Client: What surface of the target does the binder cover?

Consultant: The target is a secreted protein, possibly one domain of it, and the site is a helical stretch rich in tryptophans and charged residues, bordered by strand and loops. Every structure and binding verdict here comes from computation, not from experiment.

Client: The target sequence is: MHDEFLCHVTAYGTCGGRRIGVPLGTYRAPTLALALWWLRDRASWIAERLDPHPEAEHFPPSALVPVAATVPDVPTVLRTWCGDARQQELVAEQLAAGRLIRIATSDDTTEYELLAESIDAMRMQRTIPALVVPVA

The starting antibody Fv, numbered sequentially along each chain, is: VH: EVQLVESGGGLVQPGGSLRLSCAASGFTISSYGIHWVRQAPGKGLEWVAATLPSLGFSTYADSVKGRFTISADTSKNTAYLQMNSLRAEDTAVYYCARLGFSSSSDGGYWGQGTLVTVSS VL: DIQMTQSPSSLSASVGDRVTITCRASQSIYDFLAWYQQKPGKAPKLLIYSADFLASGVPSRFSGSRSGTDFTLTISSLQPEDFATYYCQQNNFPLTFGQGTKVEIK

Modelled complex:
Amino acid sequence: MHDEFLCHVTAYGTCGGRRIGVPLGTYRAPTLALALWWLRDRASWIAERLDPHPEAEHFPPSALVPVAATVPDVPTVLRTWCGDARQQELVAEQLAAGRLIRIATSDDTTEYELLAESIDAMRMQRTIPALVVPVA
Amino acid sequence: EVQLVESGGGLVQPGGSLRLSCAASGFTISSYGIHWVRQAPGKGLEWVAATLPSLGFSTYADSVKGRFTISADTSKNTAYLQMNSLRAEDTAVYYCARLGFSSSSDGGYWGQGTLVTVSS
Amino acid sequence: DIQMTQSPSSLSASVGDRVTITCRASQSIYDFLAWYQQKPGKAPKLLIYSADFLASGVPSRFSGSRSGTDFTLTISSLQPEDFATYYCQQNNFPLTFGQGTKVEIK
Repeated sequence: MHDEFLCHVTAYGTCGGRRIGVPLGTYRAPTLALALWWLRDRASWIAERLDPHPEAEHFPPSALVPVAATVPDVPTVLRTWCGDARQQELVAEQLAAGRLIRIATSDDTTEYELLAESIDAMRMQRTIPALVVPVA
Repeated sequence: EVQLVESGGGLVQPGGSLRLSCAASGFTISSYGIHWVRQAPGKGLEWVAATLPSLGFSTYADSVKGRFTISADTSKNTAYLQMNSLRAEDTAVYYCARLGFSSSSDGGYWGQGTLVTVSS
Repeated sequence: DIQMTQSPSSLSASVGDRVTITCRASQSIYDFLAWYQQKPGKAPKLLIYSADFLASGVPSRFSGSRSGTDFTLTISSLQPEDFATYYCQQNNFPLTFGQGTKVEIK
């Protein structure tokens, strides 16, 4: 019997001193491979929406100030995770083992969180505690 | 720069088989979802199948499950669609495309199409 | 499966007209929608991705928007080269397309 996987992407910010989550996507993946493909595509989507693109030509050159080394660059972190074959294999193994997978990264204002979990693991008892994947 | 070129279309009898090829250049197919999309004469676009070679994974539209097989040969940078038990309703132009879940890097590249005609 | 209901199926318009095409998803797809243009005998060409992002090289008269599960492609001032068929595509598996909208010369 094939397991299914529930995938979520959420952006968290602060509004009136409260942490507010805005759903960016959900997906019920019929296979492990589709769950992983969806997570990588969503990570790439976040990175692309945040990265400067052709419209950056409308900014003056002086407005393009380098980001301080101590502030995470969300697009770079997510793109690095997508291209890291070892991390992808670890996520696949842990997700197949029934662990809740959480990939999170943030800038000064917004945390982006990608989650995936086995539906069978959820139903049987508790989802095994998530693997916290170090990103950047 | 990024190009996809289909080949292998033609006329085939109902119940017959045909293998389409999608030769890719300007990128390595192992890292991207490669899709087949078809368009019957005078009709709209219909997604057929996809493969992600780096995960060894393929998925199919219900209308072709059990009859079509998508595969890839990463050493040749080429994807394939093996079509078996062909029916008249499979008559269409078949496009190979790099499509994604919403990324510009995944949605902008289509081949020219190859015609498959299934007729007595 | 997610169904995309595209309307209208065809329309006639003059050069300079503002043209609006809509797609409705049968369930939430967030911003996971693309718009394509197709001319006879040619492959589809990506216009809009992620609901409202203009693809590289696409004229600024094209724009996309989303309100819930309703998506809109707008051509602000129709040009002669814009007479074509337009498709929306949602990209959760299985991928599905709208039925298409043929934009014809009045």

How does it sit on the target?

Consultant: It has no reliable predicted placement.

Client: What about proline in place of heavy-chain Leu52, with serine in place of light-chain Phe53?

Consultant: The predicted effect is negative. Neither this variant nor the starting design docks convincingly, so contacts cannot explain the difference.

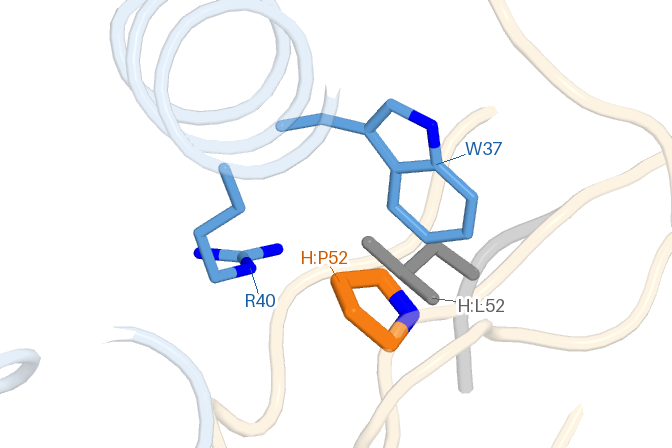
Proline in place of heavy-chain Leu52 near target Trp37 and Arg40, with the old side chain gray, the new one orange and target residues blue. Only one of the repeated predictions is pictured each time, with dashes for its possible hydrogen bonds; the discussion ignores those that don't recur across predictions.

Client: Suppose the heavy chain takes leucine in place of Ile29 and proline in place of Ser103, with arginine in place of light-chain Phe53?

Consultant: Against the starting design, the predicted effect is again negative. The placement stays uncertain, leaving no contacts to interpret.

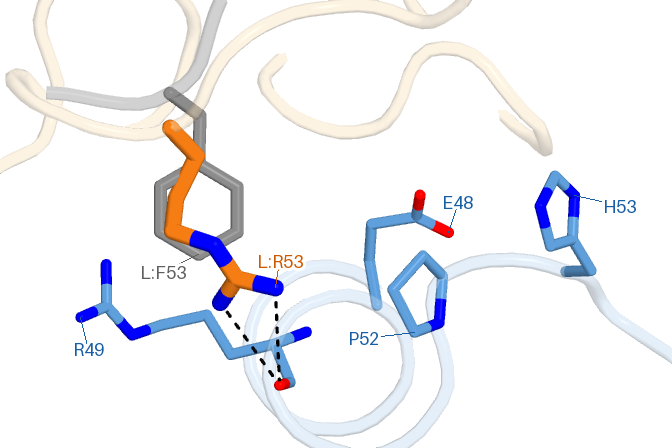
Arginine in place of light-chain Phe53, near target Glu48 and Arg49.

Client: And serine in place of heavy-chain Asp106, with threonine in place of light-chain Phe53?

Consultant: The predicted effect is positive, making this the best design so far. A credible pose appears, though Ser106 in CDR-H3 has no stable contact and Thr53 in CDR-L2 only grazes target Arg49. Removing a negative charge may help CDR-H3 approach the target's acidic residues, but neither mutation is isolated.

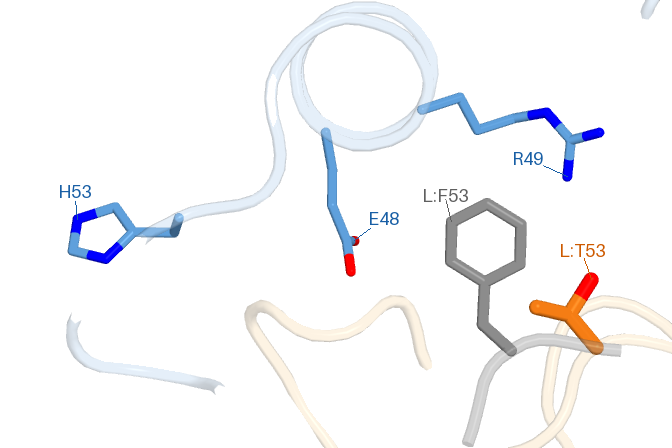
Threonine in place of light-chain Phe53, near target Glu48, Arg49 and His53.

Client: From there, glutamine in place of heavy-chain Leu55 and phenylalanine in place of light-chain Ser56?

Consultant: That has a strongly negative predicted effect. Leu55 in CDR-H2 rests against target Leu36 and Trp37, while Ser56 has no lasting contact. The variant loses its defined pose, perhaps because polar glutamine suits that greasy patch poorly.

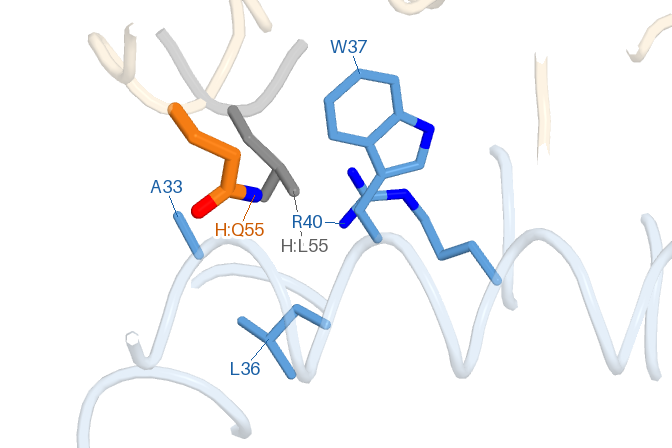
Glutamine in place of heavy-chain Leu55, near target Leu36, Trp37 and Arg40.

Client: What of serine in place of Gly33 and alanine in place of Ser104, both heavy-chain?

Consultant: The predicted effect is very negative, with no dependable docking. Beforehand, Gly33 in CDR-H1 brushes target Trp37, and Ser104 brushes target Glu48. Serine might crowd the tryptophan, or alanine might remove a useful hydroxyl, but such light contacts settle little.

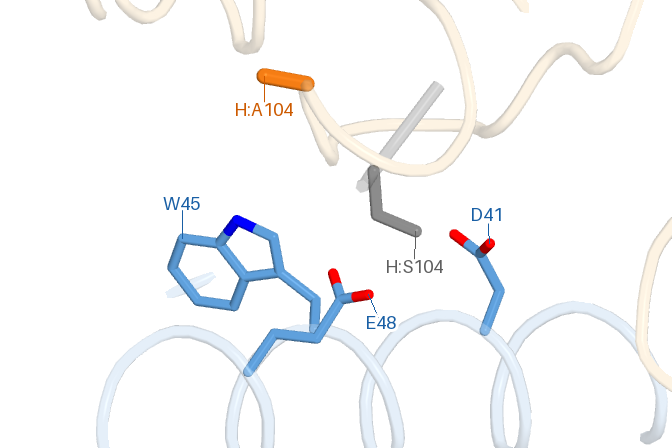
Alanine in place of heavy-chain Ser104, near target Asp41, Trp45 and Glu48.

Client: How about lysine in place of heavy-chain Leu55 and phenylalanine in place of light-chain Ser50?

Consultant: This pair's predicted effect is sharply negative, and the placement becomes uncertain. Lysine brings charge to where leucine meets target Leu36 and Trp37, and phenylalanine cannot reproduce Ser50's hydrogen bond to target Trp45. Either could be responsible.

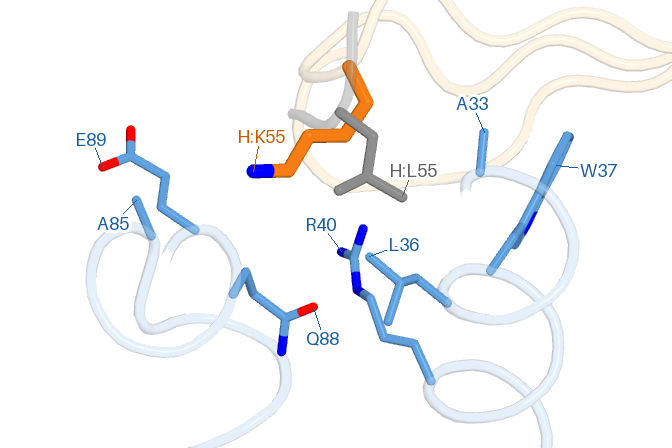
Lysine in place of heavy-chain Leu55, near target Leu36, Trp37 and Arg40.

Client: What about aspartate in place of heavy-chain Ser54, phenylalanine in place of heavy-chain Leu55, and isoleucine in place of light-chain Phe93?

Consultant: Together they have a positive predicted effect and become the best design so far. Asp54 turns a hydrogen bond with target Arg40 into a salt bridge. Phe55 lies against target Leu36 and Arg40, trading away Trp37. Ile93 in CDR-L3 keeps the packing on target Leu34 and Trp37 and adds a backbone hydrogen bond to target Tyr27.

Elsewhere in the light chain, Tyr30 reaches target Pro23 and Asn92 bonds to target Trp38, while Tyr49 loses its hydrogen bond to target Glu48. The credit cannot be divided among the mutations.

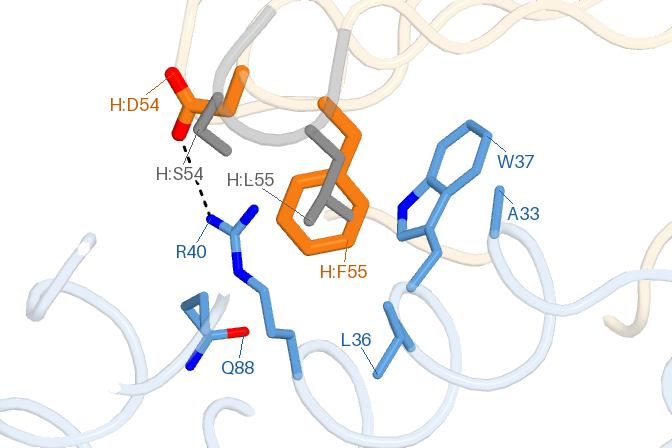
Phenylalanine in place of heavy-chain Leu55 and aspartate in place of heavy-chain Ser54, near target Leu36, Trp37 and Arg40.

Client: Then asparagine in place of heavy-chain Asp54, with isoleucine in place of light-chain Asn92?

Consultant: The predicted effect is heavily negative, with no trustworthy pose. Asparagine lacks the charge for the salt bridge to target Arg40. Isoleucine lacks the amide of Asn92, which lies against target Tyr27 and hydrogen-bonds to Trp38. Both losses plausibly contribute.

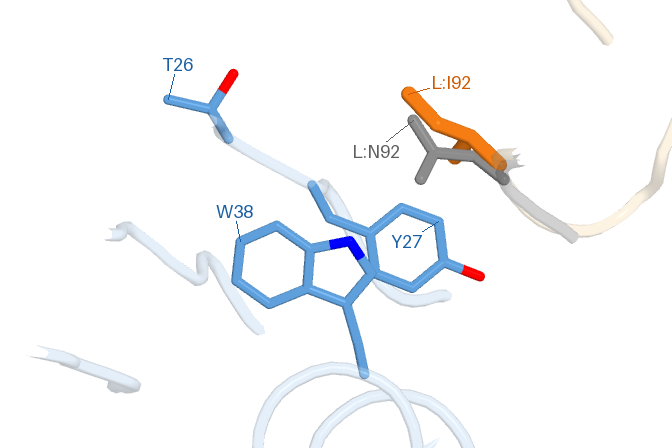
Isoleucine in place of light-chain Asn92, overlaid on the earlier pose beside target Tyr27 and Trp38.

Client: And proline in place of heavy-chain Leu52, with glutamine in place of light-chain Asn92?

Consultant: Here the predicted effect is positive, and both stay in the best design so far. Gln92 keeps an amide and the contacts with target Tyr27 and Trp38. Pro52 touches target Ala33 as well as leucine's partner, Trp37. Heavy-chain Pro53 also meets Trp37, and heavy-chain Ser103 gains hydrogen bonding to target Asp41.

Meanwhile, heavy-chain Asp54 loses its salt bridge and Phe55 its packing, so those contacts appear dispensable here. The same proline fares worse in the first variant, suggesting that its surroundings matter.

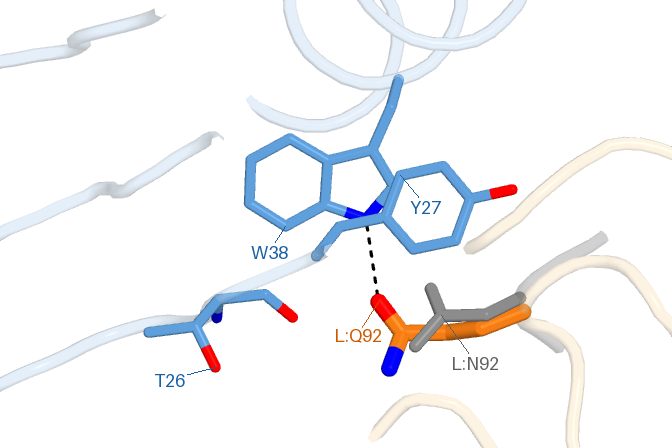
Glutamine in place of light-chain Asn92, near target Thr26, Tyr27 and Trp38.

Client: What about histidine in place of Pro52 and alanine in place of Ser105, both heavy-chain?

Consultant: The predicted effect is neutral, so neither is kept. His52 holds target Trp37 but drops Ala33, and Ala105 skims target Glu48 where serine has no steady partner. Heavy-chain Pro53 leaves Trp37, while Phe55 gains target Leu36, Trp37 and Arg40. These exchanges seem to balance.

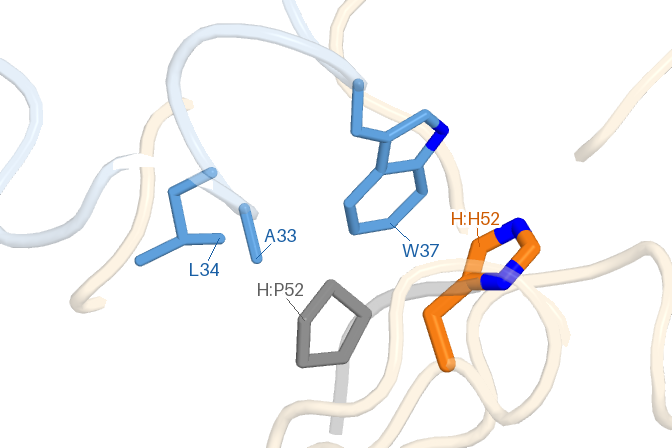
Histidine in place of heavy-chain Pro52, near target Ala33, Leu34 and Trp37.

Client: Methionine in place of heavy-chain Leu99, plus asparagine in place of heavy-chain Ser102?

Consultant: The predicted effect is negligible, and the best design so far stands. Either residue at 99 just grazes target Trp37. Asn102 retains the backbone hydrogen bond to target Asp41 but gives up serine's other bonds to Asp41 and Arg42. Both it and heavy-chain Ser103 lose contact with target Trp45. The backbone bond may be what matters most.

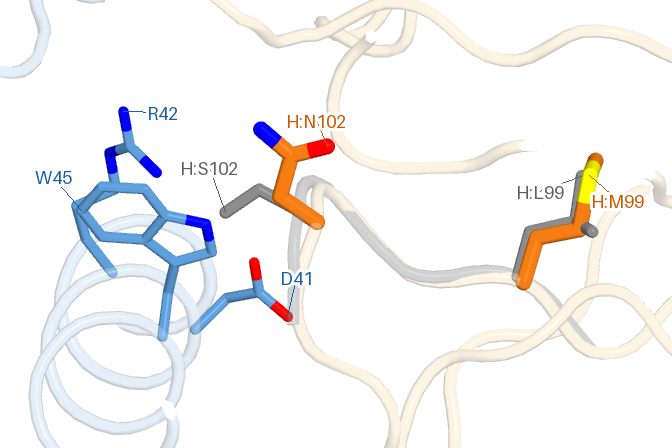
Asparagine in place of heavy-chain Ser102 and methionine in place of heavy-chain Leu99, with target Asp41, Arg42 and Trp45.

Client: In the light chain, glutamate in place of Thr53 and glutamine in place of Ile93?

Consultant: They have a markedly negative predicted effect, and the docking becomes unreliable. By now Thr53 hydrogen-bonds to target Arg49, and Ile93 nestles against target Leu34 and Trp37. Glutamate could in principle pair with arginine, so suspicion leans toward polar glutamine on that hydrophobic patch, without proof.

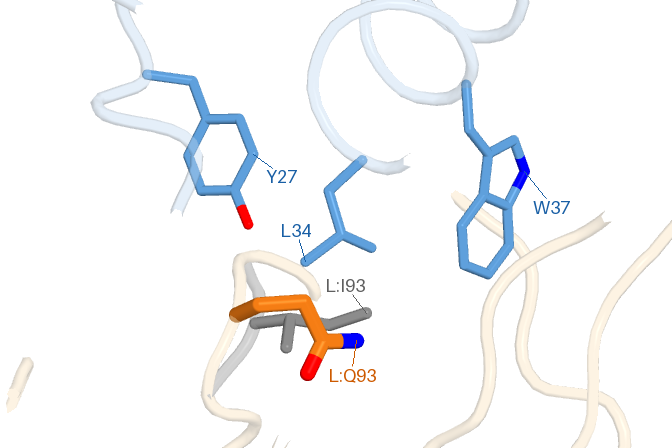
Glutamine in place of light-chain Ile93, overlaid on the earlier pose beside target Tyr27, Leu34 and Trp37.

Client: Consider aspartate in place of heavy-chain Gly56, isoleucine in place of heavy-chain Thr59, and serine in place of light-chain Tyr30.

Consultant: The predicted effect is strongly negative, and the binder shifts. Tyr30 in CDR-L1 lies along the target strand from Pro23 to Thr26, whereas serine makes no stable contact. Asp56 loses glycine's faint touch on target Ala33. Ile59 packs against target Leu34 and Trp37, firmer than threonine's glancing contacts.

Heavy-chain Phe57 takes over Ala33 from Pro52, heavy-chain Ser103 leaves target Ser44, and light-chain Ser50 loses its bond to target Trp45. Losing the tyrosine ring is one likely cause.

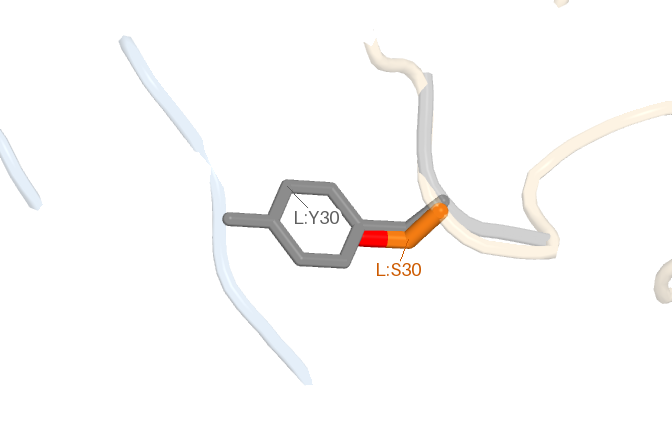
Serine in place of light-chain Tyr30, with the old binder overlaid on the new pose and no target residue close enough to draw.

Client: What about tyrosine in place of heavy-chain Phe57, glutamate in place of light-chain Asp31, and isoleucine in place of light-chain Thr53?

Consultant: A large negative effect is predicted. Tyr57 still skims target Thr31, and Glu31 preserves the salt bridge to target Arg42 and the packing on Trp45. Ile53, lacking a hydroxyl, loses the bond to target Arg49. Heavy-chain Ser103 also leaves target Ser44 and Trp45, and light-chain Tyr30 leaves target Thr26. The missing hydroxyl may matter, though the longer glutamate could also disturb the fit.

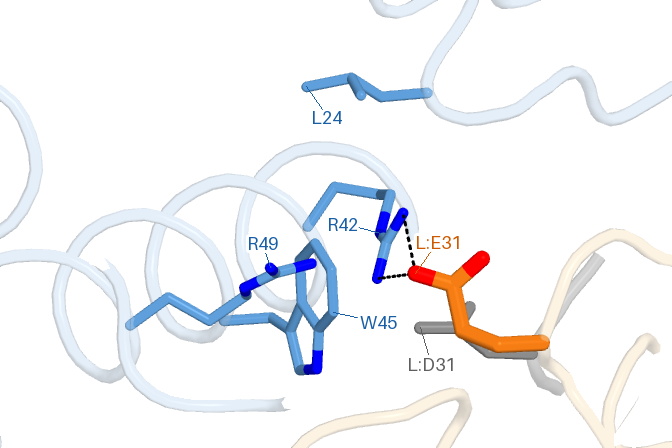
Glutamate in place of light-chain Asp31, near target Arg42, Trp45 and Arg49.

Client: And arginine in place of both heavy-chain Phe101 and Ser104, with tyrosine in place of light-chain Ile93?

Consultant: The predicted effect is severely negative, leaving no convincing pose. Phe101 sits among target Tyr27, Trp37, Trp38 and Asp41, and Ser104 now hydrogen-bonds to target Glu48. Despite those nearby acids, long, charged arginines probably fit badly. Tyr93 also adds bulk beside target Leu34 and Trp37.

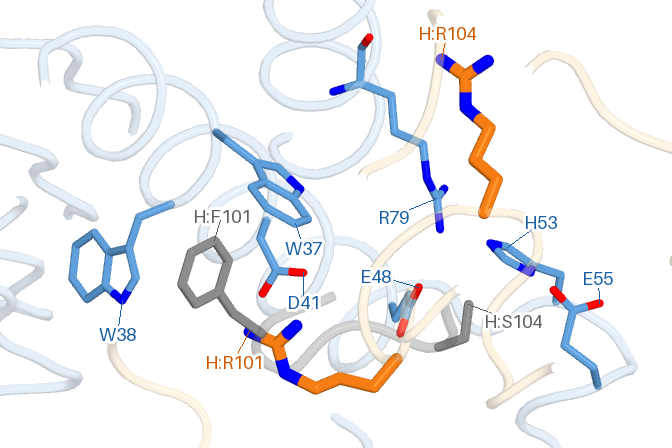
Arginine in place of heavy-chain Phe101 and Ser104, overlaid on the earlier pose beside target Trp37, Trp38, Asp41 and Glu48.

Client: Tyrosine in place of both heavy-chain Ser102 and light-chain Ile93?

Consultant: Its predicted effect is deeply negative, with the placement uncertain. Ser102 fits against target Asp41, Arg42 and Trp45, where asparagine is tolerated but a ring may be too large. Tyr93 could also contribute, although phenylalanine docks there in earlier designs.

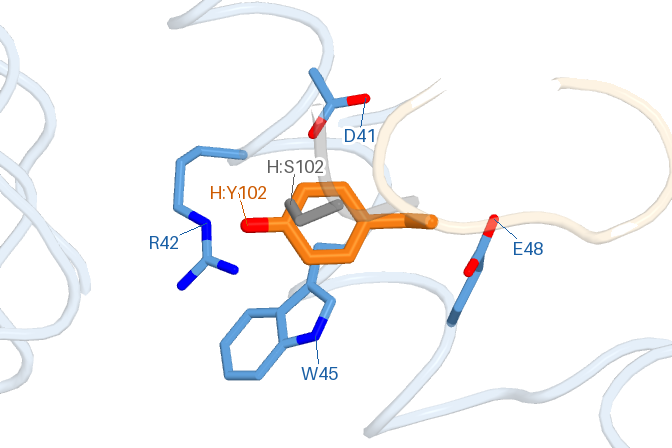
Tyrosine in place of heavy-chain Ser102, overlaid on the earlier pose beside target Asp41, Arg42 and Trp45.

Client: What about lysine in place of both light-chain Tyr30 and Tyr49?

Consultant: The predicted effect is very negative, and no reliable pose remains. Lysine lacks the flat ring that Tyr30 lays along the target strand. Tyr49 hardly reaches target Glu48, but as a framework residue it may support neighbouring loops.

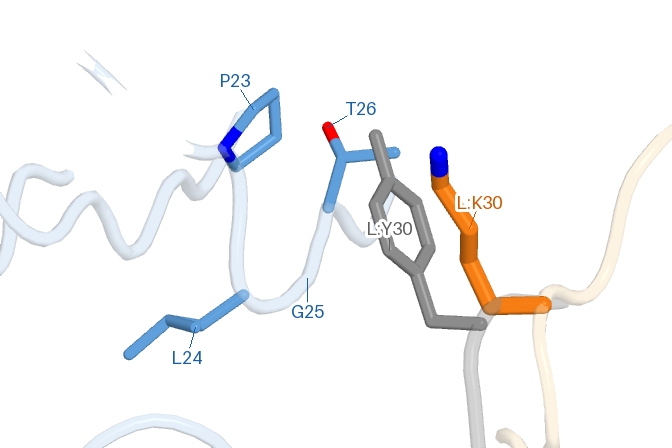
Lysine in place of light-chain Tyr30, near target Pro23, Leu24, Gly25 and Thr26.

Client: Which design is best overall?

Consultant: The one carrying heavy-chain Pro52, Asp54, Phe55 and Ser106, with light-chain Thr53, Gln92 and Ile93. Its predicted binding is far better than the start's, with moderate confidence in the interface. Its sequence is: VH: EVQLVESGGGLVQPGGSLRLSCAASGFTISSYGIHWVRQAPGKGLEWVAATPPDFGFSTYADSVKGRFTISADTSKNTAYLQMNSLRAEDTAVYYCARLGFSSSSSGGYWGQGTLVTVSS VL: DIQMTQSPSSLSASVGDRVTITCRASQSIYDFLAWYQQKPGKAPKLLIYSADTLASGVPSRFSGSRSGTDFTLTISSLQPEDFATYYCQQNQIPLTFGQGTKVEIK

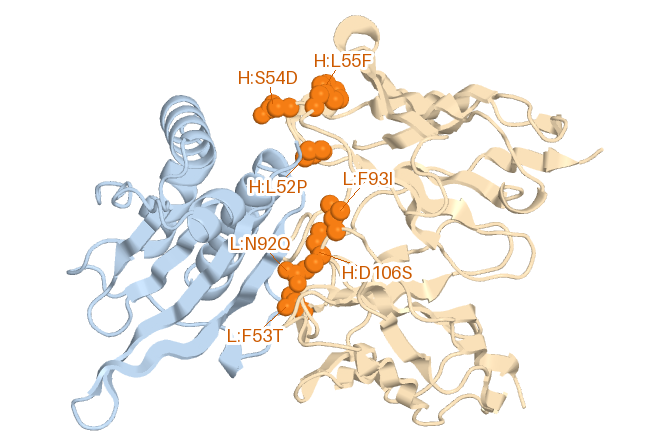
The whole final complex, with the target pale blue, the binder pale orange and side chains differing from the start as orange spheres.

Client: What does this target want from a binder?

Consultant: The predictions favor nonpolar cover for the target's Tyr27, Leu34, Trp37 and Trp38, shared among heavy-chain Phe101, Pro52 and Pro53 and light-chain Phe32 and Ile93. They also favor an amide at light-chain 92 for target Trp38 and an aromatic ring at light-chain 30 along the strand.

Small polar residues at heavy-chain 102 to 104 suit target Asp41 and Glu48. On the light chain, Asp31 and Asp52 pair with target Arg42 and Arg49, while the hydroxyls of Ser50 and Thr53 bond to target Trp45 and Arg49.

Since the mutations come in groups, individual preferences remain inferences. The predictions discourage bulky residues in the CDR-H3 serine run, polar or charged replacements on the hydrophobic patches, and removing the light chain's hydrogen-bonding groups.